# Mutating a minibinder against a Treponema M15 family metallopeptidase

The target was an M15 family metallopeptidase from Treponema.

Target sequence: MNNVLEEEKKFSKDDVSLYYLIDKKHNIGEKYVPTGLVKLVKNDLYRISRNDLSLRPDVEKALQTMAEAYKKETGDTLLVISTYRSYQYQKNLFQKWVAIDGLAEAERESAREGTSQHQLGSAIDFCELTNNFVNKPMGKWLNTHSEEYGWSLSFPKAYEDITGYRWECWHFRYIGIPACQLQKKYFLDVQQYMLEFIDFWKQDLKNNE

Starting binder: MIEQLEKIRKIFKKMLLNRNGNDDIGEEVKKELKELLDDLDDDDDDSSIKKFLKALVKFFLRKLEEIEKKKKQ

Backbone model:
């Protein structure tokens, strides 16, 4: 439990925090790219939809662990659709959604550039990119078990007023097991509350130095 | 300590579920959070668990203030 701040110190040594608060009100710089991104390649633990997917090294290792557990328990393999997105890629993607759905709807569905968890290299969209996914075996398993492996659902149902985004049952962020336990125990299993607390806690510790 | 942590969790749950800002619940939660903070401040213990609990209480007091400000807009 109390290792959350120690994990923060370890990860902030070489890159931004595993718990970096990124949302509609907190951005990351245009030039930010995670250190040492690992290209995802074909393997026996999980499937990939594209050849241009990448993740932070520690996050890719965590994916392997969860994918191994899923394969053991179900006989099937996870399907990875989207991972790291650059600032510019997200800008183009957001503009695409504006063109399709209009600004108001796009704001509910897609992050503006610099505000996406995907730029951190720690978020994954799993197949399928609709909320019916929660009713399918893979979606059920992820939404039930992902926290056991340190993966947190970023945009849960009924919390758009808190997260800024509609429910996305396919979007998971690696935050580690201690943070998932903290999230469940004190924050109604809502990732945004937990991330805001960690940001507050870091500032509180600095003010008492 | 387990009973104190369970009390704290219940207060936090009540506060987070009251994000629409019922005034009677808000005042009850504010009183409980302030009493908890006073109790934690009276102890000279600098343990990491104590610092964590203080940070939680302060965080929830801030969230309560944000809810109150939204009602005035």
């Amino acid at each position: 439990m109390n290792n959350v701040l120690e994990e923060e110190k370890k990860f902030s040594k070489d890159d931004v925090s595993l718990y970096y608060l990124i949302d509609k009100k907190h951005n990351i710089g245009e030039k930010y790219v995670p250190t040492g991104l690992v290209k995802l390649v074909k393997n026996d633990l999980y499937r990939i939809s594209r050849n241009d997917l990448s993740l932070r090294p520690d996050v890719e290792k965590a994916l392997q662990t969860m994918a191994e557990a899923y394969k053991k328990e179900t006989g099937d393999t996870l399907l990875v659709i989207s991972t790291y997105r650059s600032y510019q890629y997200q800008k183009n993607l957001f503009q695409k959604w504006v063109a399709i759905d209009g600004l108001a709807e796009a704001e509910r569905e897609s992050a503006r550039e610099g505000t996406s968890q995907h730029q951190l290299g720690s978020a994954i969209d799993f197949c399928e990119l609709t909320n019916n996914f929660v009713n399918k075996p893979m979606g059920k398993w992820l939404n039930t078990h992902s926290e056991e492996y340190g993966w947190s659902l970023s945009f849960p149902k009924a919390y758009e007023d808190i997260t800024g985004y509609r429910w996305e049952c396919w979007h998971f962020r690696y935050i580690g097991i201690p943070a998932c336990q903290l999230q469940k125990k004190y924050f109604l299993d809502v990732q945004q509350y937990m991330l805001e607390f960690i940001d507050f806690w870091k500032q509180d510790l600095k003010n008492n130095e | 300590m387990i009973e104190q942590l369970e009390k704290i969790r219940k207060i936090f749950k009540k506060m987070l579920l009251n994000r629409n800002g019922n005034d009677d619940i808000g005042e009850e939660v504010k009183k409980e959070l302030k009493e908890l903070l006073d109790d934690l401040d009276d102890d000279d213990d600098d343990s990491s668990i104590k610092k964590f609990l203080k940070a939680l209480v302060k965080f929830f007091l801030r969230k309560l203030e944000e809810i109150e400000k939204k009602k005035k807009q």

All structures and binding effects below were predicted by computer, and none was measured.

## Mutant 1: L5Y and F52I

With L5Y and F52I applied, predicted binding stayed flat. In the binder's first helix, Tyr5 only grazed the target, much as leucine had. In the third helix, Phe52 had rested against the target's Met1, Leu182, Tyr186, Phe197 and Trp201, whereas the smaller isoleucine met only Asn2 and Trp201. That broad aromatic contact appeared dispensable, but with no gain the starting design remained the parent, the running best from which each mutant was made.

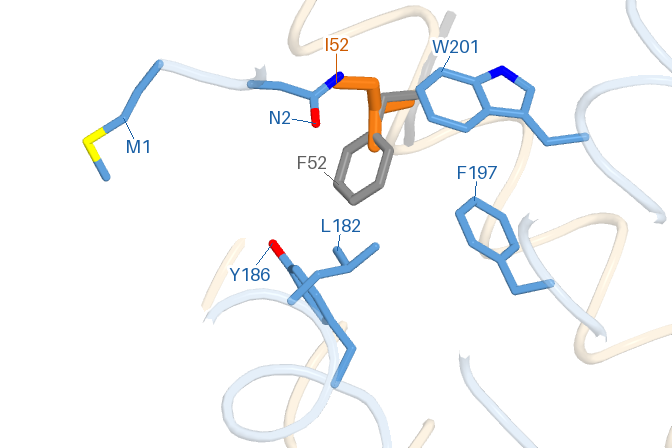
F52I, with the old side chain in gray, the new one in orange and target residues, including Tyr186, Phe197 and Trp201, in blue. These views use one predicted model apiece and draw its polar contacts as dashes; the description keeps to bonds found in a majority of the models.

## Mutant 2: F12G and F59V

This variant's engagement with the target likely remained steady. Glycine at binder position 12 gave up the contact with target Tyr186. Val59 kept the target's Phe197 and Phe200 but lost Phe187 and Glu196, while binder Lys63 picked up target Tyr193. A smaller hydrophobic residue seemed sufficient at 59. Neither mutation was kept.

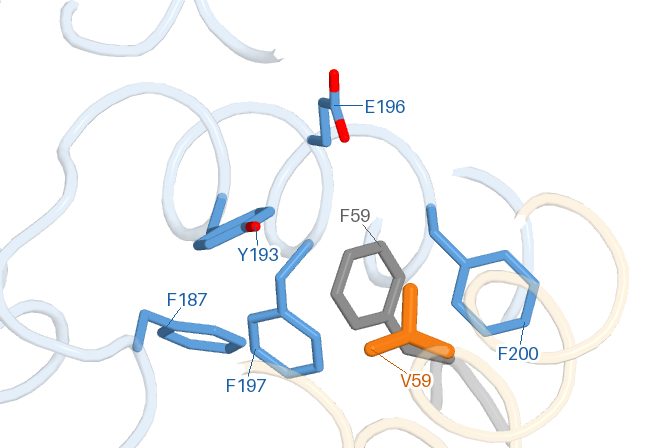
F59V beside target Phe187, Glu196, Phe197 and Phe200.

## Mutant 3: R19E and F59K

R19E and F59K were evaluated together, and the prediction was strongly unfavorable. The mutant could not be placed reliably on the target. In the parent, the binder's loop residue Arg19 formed a salt bridge with target Asp161, hydrogen-bonded to the Ala158 backbone and lay against Tyr159 and Ile162. Glutamate would face Asp161 with a like charge, and Lys59 would bring a charge among the target's phenylalanines. Either could explain the loss, and both were discarded.

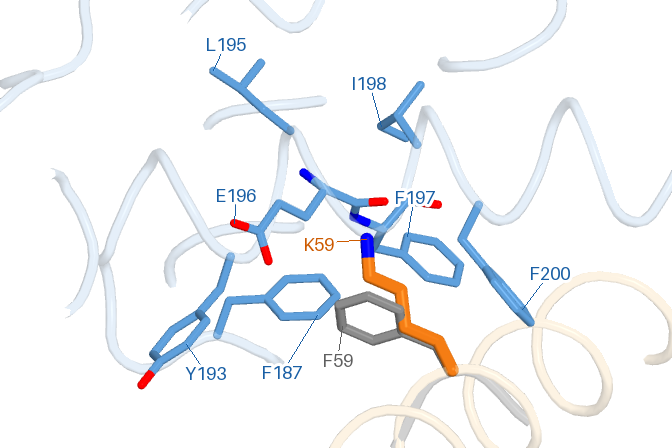
F59K laid onto the parent's pose, near target Phe187, Phe197 and Phe200.

## Mutant 4: R19Y and A55L

R19Y with A55L likely made a looser binder than the parent. Tyr19 lost arginine's salt bridge and hydrogen bond and only brushed target Ile162. Leu55 retained alanine's contacts with target Phe197 and Trp201 and added Asp204, while contacts along the binder's first helix rearranged. The lost polar anchor was a plausible cause, though the pair did not isolate it. The parent was retained.

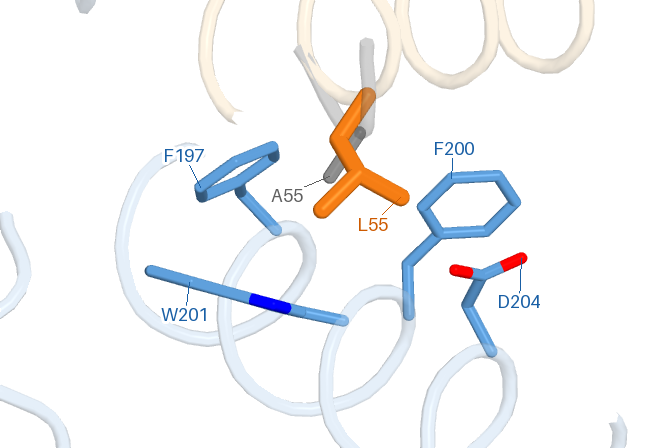
A55L beside target Phe197, Phe200, Trp201 and Asp204.

## Mutant 5: A55V

As for A55V, the binder was predicted to bind about as well as before. Valine touched target Phe200 and Asp204 in addition to Phe197 and Trp201. The site apparently had room for a branched side chain without rewarding it, so alanine stayed.

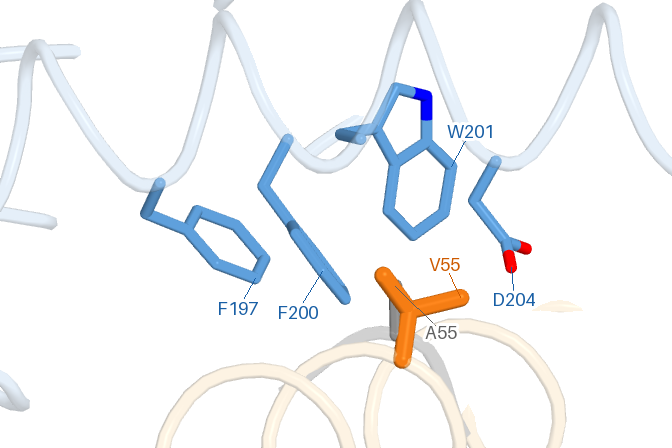
A55V with target Phe197, Phe200, Trp201 and Asp204.

## Mutant 6: R9Q

When R9Q was applied, computed binding stayed level. Like arginine, the binder's Gln9 hydrogen-bonded to the backbone of target Lys185 and leaned against Lys185 and Tyr186. A neutral amide can donate that bond, so the positive charge seemed unnecessary. The parent was unchanged.

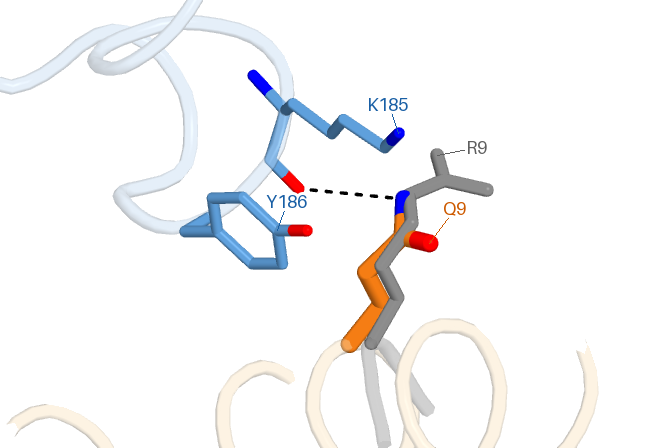
R9Q next to target Lys185 and Tyr186.

## Mutant 7: L17A and A55V

The engagement of this double mutant likely held steady. Shortening binder Leu17 removed its contact with target Leu188, and Val55 behaved as it had alone. Elsewhere, binder Phe12 gained target Phe187 and Tyr193, Leu5 settled against Tyr186, and Leu16 lost Phe187. Since A55V alone had been neutral, Leu17 appeared to contribute little. Neither change was carried forward.

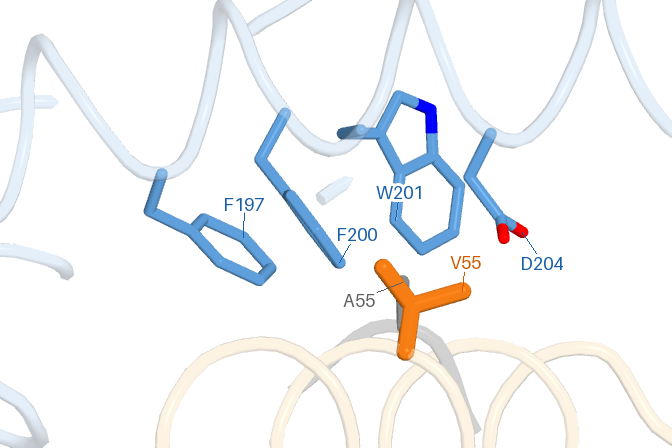
A55V, from the double mutant, among target Phe197, Phe200, Trp201 and Asp204.

## Mutant 8: A55H

A55H was assessed, and the computed call was neutral. The binder's histidine kept the contacts with target Phe197 and Trp201, reached Asp204, and hydrogen-bonded to Trp201 and Asp204. The new bonds may only have repaid the cost of taking a polar ring out of water. Alanine was again retained.

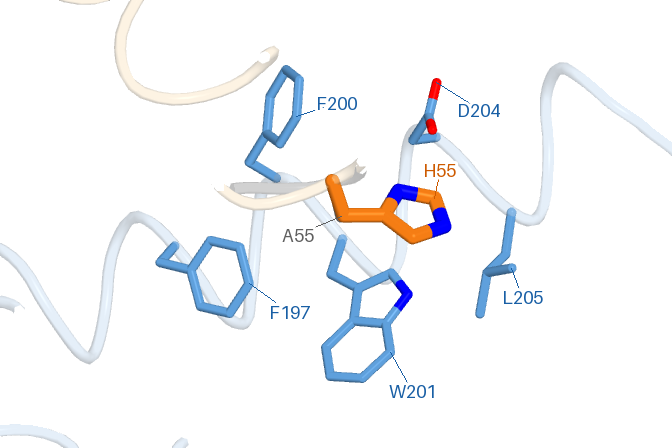
A55H near target Phe197, Trp201 and Asp204.

## Mutant 9: A55P and F59D

A55P with F59D likely made a far looser binder than the parent. No dependable bound arrangement emerged. Proline lacks the backbone NH that a helix needs and could have distorted the binder's third helix. Aspartate would put a negative charge by the target's Glu196 and the aromatic rings that Phe59 had covered. The two effects could not be separated, and both mutations were dropped.

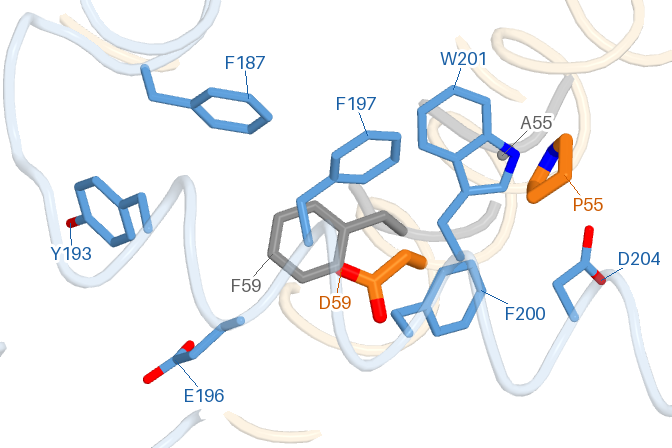
F59D and A55P laid onto the parent's pose, by target Phe187, Glu196, Phe197, Phe200 and Trp201.

## Mutant 10: I67F

With I67F, the binder ended up binding better in the prediction. Ile67, late in the binder's third helix, had made no lasting contact, whereas phenylalanine reached target Tyr193. The longer, flat side chain probably extended the hydrophobic interface, enough to outweigh a new approach of binder Glu66 to the like-charged target Glu196. This mutant became the parent.

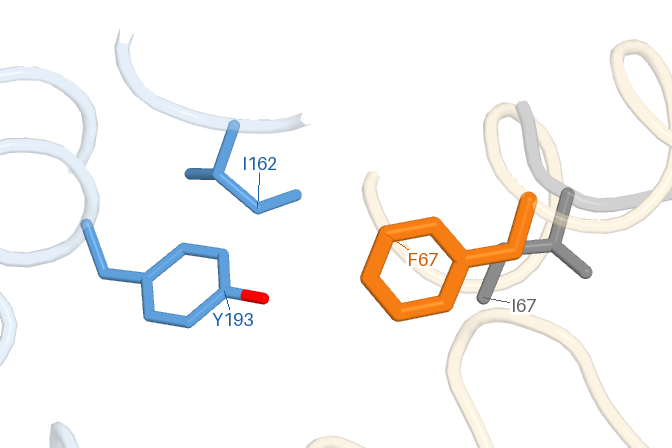
I67F with target Ile162 and Tyr193.

## Mutant 11: R9Q and L16N

Once R9Q and L16N were applied, predicted binding went up. In the current parent, binder Arg9 sat near the similarly positive target Lys185; glutamine removed that pairing and hydrogen-bonded to the Lys185 backbone. Binder Leu16 had made nonpolar contacts with target Phe187, Leu188 and Tyr193. Asparagine kept Leu188 and hydrogen-bonded to Tyr159 and Tyr193, whose hydroxyl groups suit an amide partner.

Nearby, binder Phe12 shifted from target Tyr186 to Phe187 and Leu188, Leu5 met Tyr186, and Leu17 left Leu188. The earlier neutral result for R9Q pointed toward L16N, but it came from a different parent, so the credit stayed uncertain. Both mutations joined I67F in the new parent.

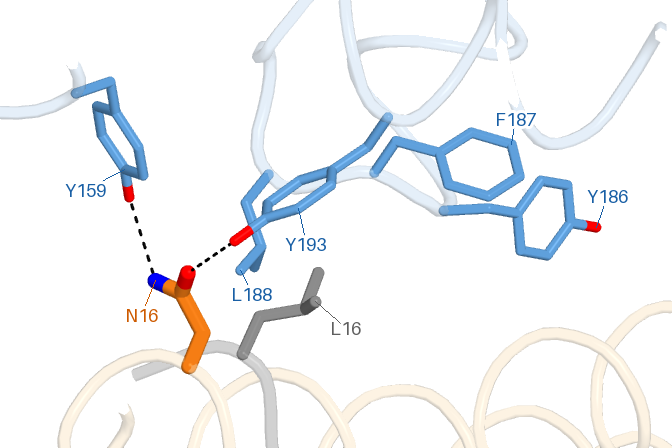
L16N among target Tyr159, Phe187, Leu188 and Tyr193.

## Mutant 12: S48D

The S48D variant's engagement likely stayed the same. Binder Ser48, in the third helix, had hydrogen-bonded to target Asn2, and aspartate preserved the bond with a little more contact. Either small polar residue seemed adequate, and serine stayed.

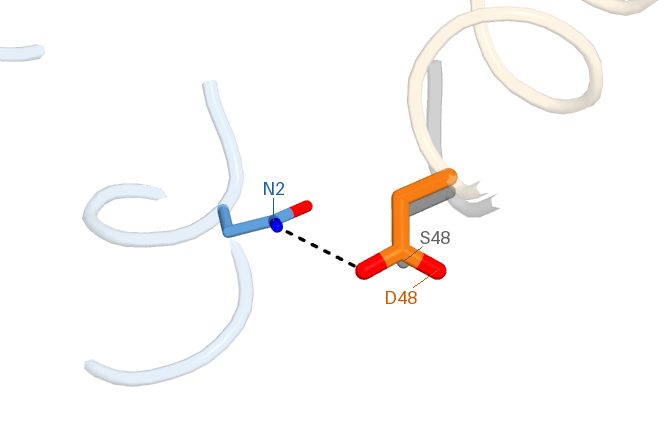
S48D beside target Asn2.

## Mutant 13: F12Y and K58R

F12Y and K58R were evaluated as a pair, and the predicted effect was strongly unfavorable. The contacts did not explain a loss this large. Binder Tyr12 still met target Phe187, Leu188 and Tyr193, and Arg58 kept lysine's contact with Phe200 and salt bridge with Asp204. Binder Asn16 merely stopped resting against Tyr159. A hydroxyl buried at position 12 might have been costly, but neither mutation was tested alone. Both were rejected.

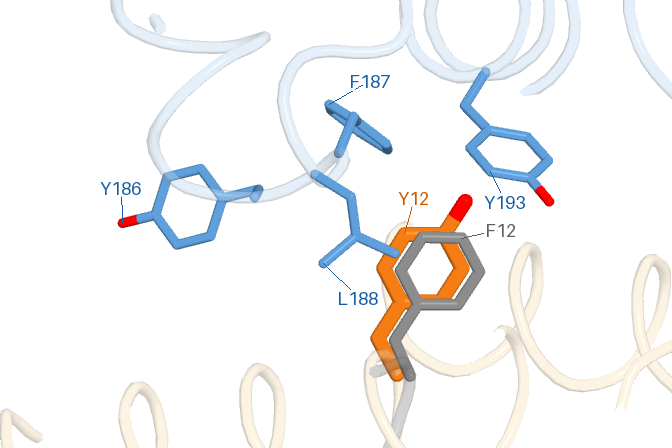
F12Y with target Tyr186, Phe187, Leu188 and Tyr193.

## Mutant 14: F60Y and R62H

F60Y with R62H likely left the binder neither tighter nor looser. Binder Tyr60 kept phenylalanine's contact with target Phe187 and added a hydrogen bond to the Tyr186 backbone, which may simply have replaced a bond to water. His62 lay against target Phe200, as arginine had. The parent stood.

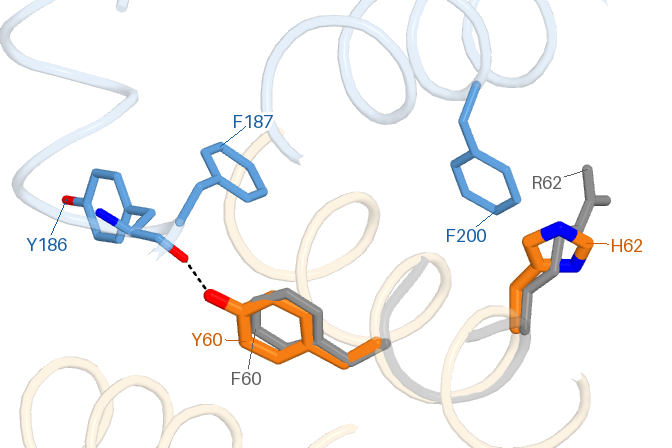
F60Y and R62H near target Tyr186, Phe187 and Phe200.

## Mutant 15: K51V

As for K51V, modelled binding was about as good as before. Binder Lys51 had no persistent target partner, and valine only skimmed target Trp201, probably too lightly to bury useful surface. It was not adopted.

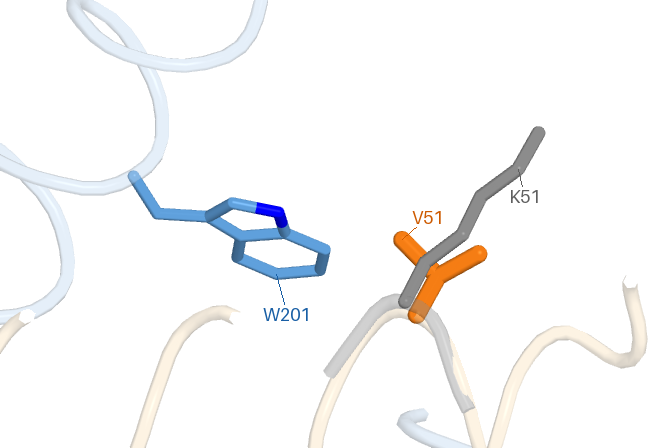
K51V near target Trp201.

## Mutant 16: R62H

With R62H applied alone, predicted binding stayed flat. The binder's histidine took over arginine's contact with target Phe200, suggesting that either flat group could cover the ring. This also implied that F60Y had done little in the earlier pair. Arginine was kept.

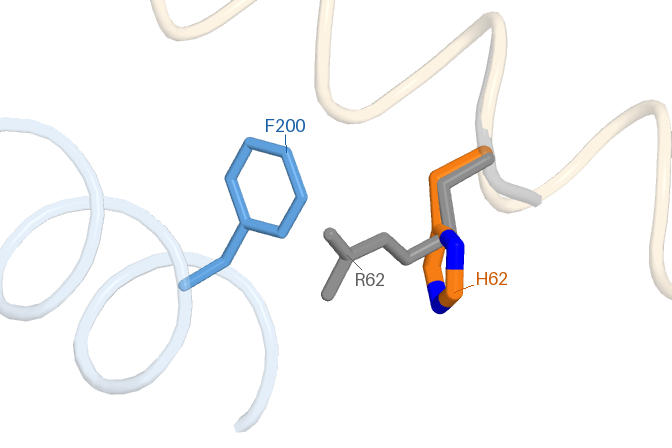
R62H against target Phe200.

## The overall best design

Mutant 11, carrying R9Q, L16N and I67F, was the best design. It was predicted to bind far better than the start, with a confidently modelled interface.

Final binder: MIEQLEKIQKIFKKMNLNRNGNDDIGEEVKKELKELLDDLDDDDDDSSIKKFLKALVKFFLRKLEEFEKKKKQ

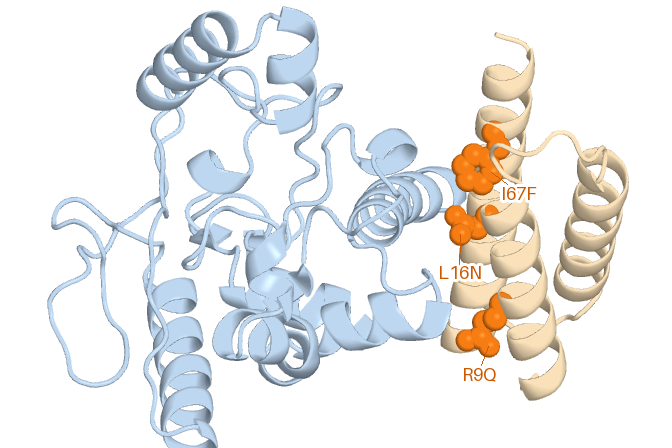
The whole final complex, with the target in pale blue, the binder in pale orange and side chains that differ from the start as orange spheres.

## What this target wants from a binder

The predictions favored hydrophobic cover of the target's Tyr186, Phe187, Leu188, Tyr193, Phe197, Phe200 and Trp201, supplied largely by binder Phe12, Phe52, Ala55, Leu56, Phe59 and Phe60. Smaller residues were tolerated at 12, 52 and 59 in the starting design. The clearest single gain came from an aromatic ring at 67, which in the final model lay against target Tyr193 and Ile162.

Around that patch, the predictions favored matched polar partners: binder Gln9 for the target's Lys185 backbone together with Asn16 for Tyr159 and Tyr193, while retaining Arg19 for Asp161 and Lys58 for Asp204. Added contacts or hydrogen bonds at binder positions 48, 51, 55 and 60 brought no predicted gain.

The predictions argued against replacing Arg19, putting a charge at 59 or proline at 55, and combining F12Y with K58R. Each warning came from a double mutant, so the responsibility of any one mutation remained an inference.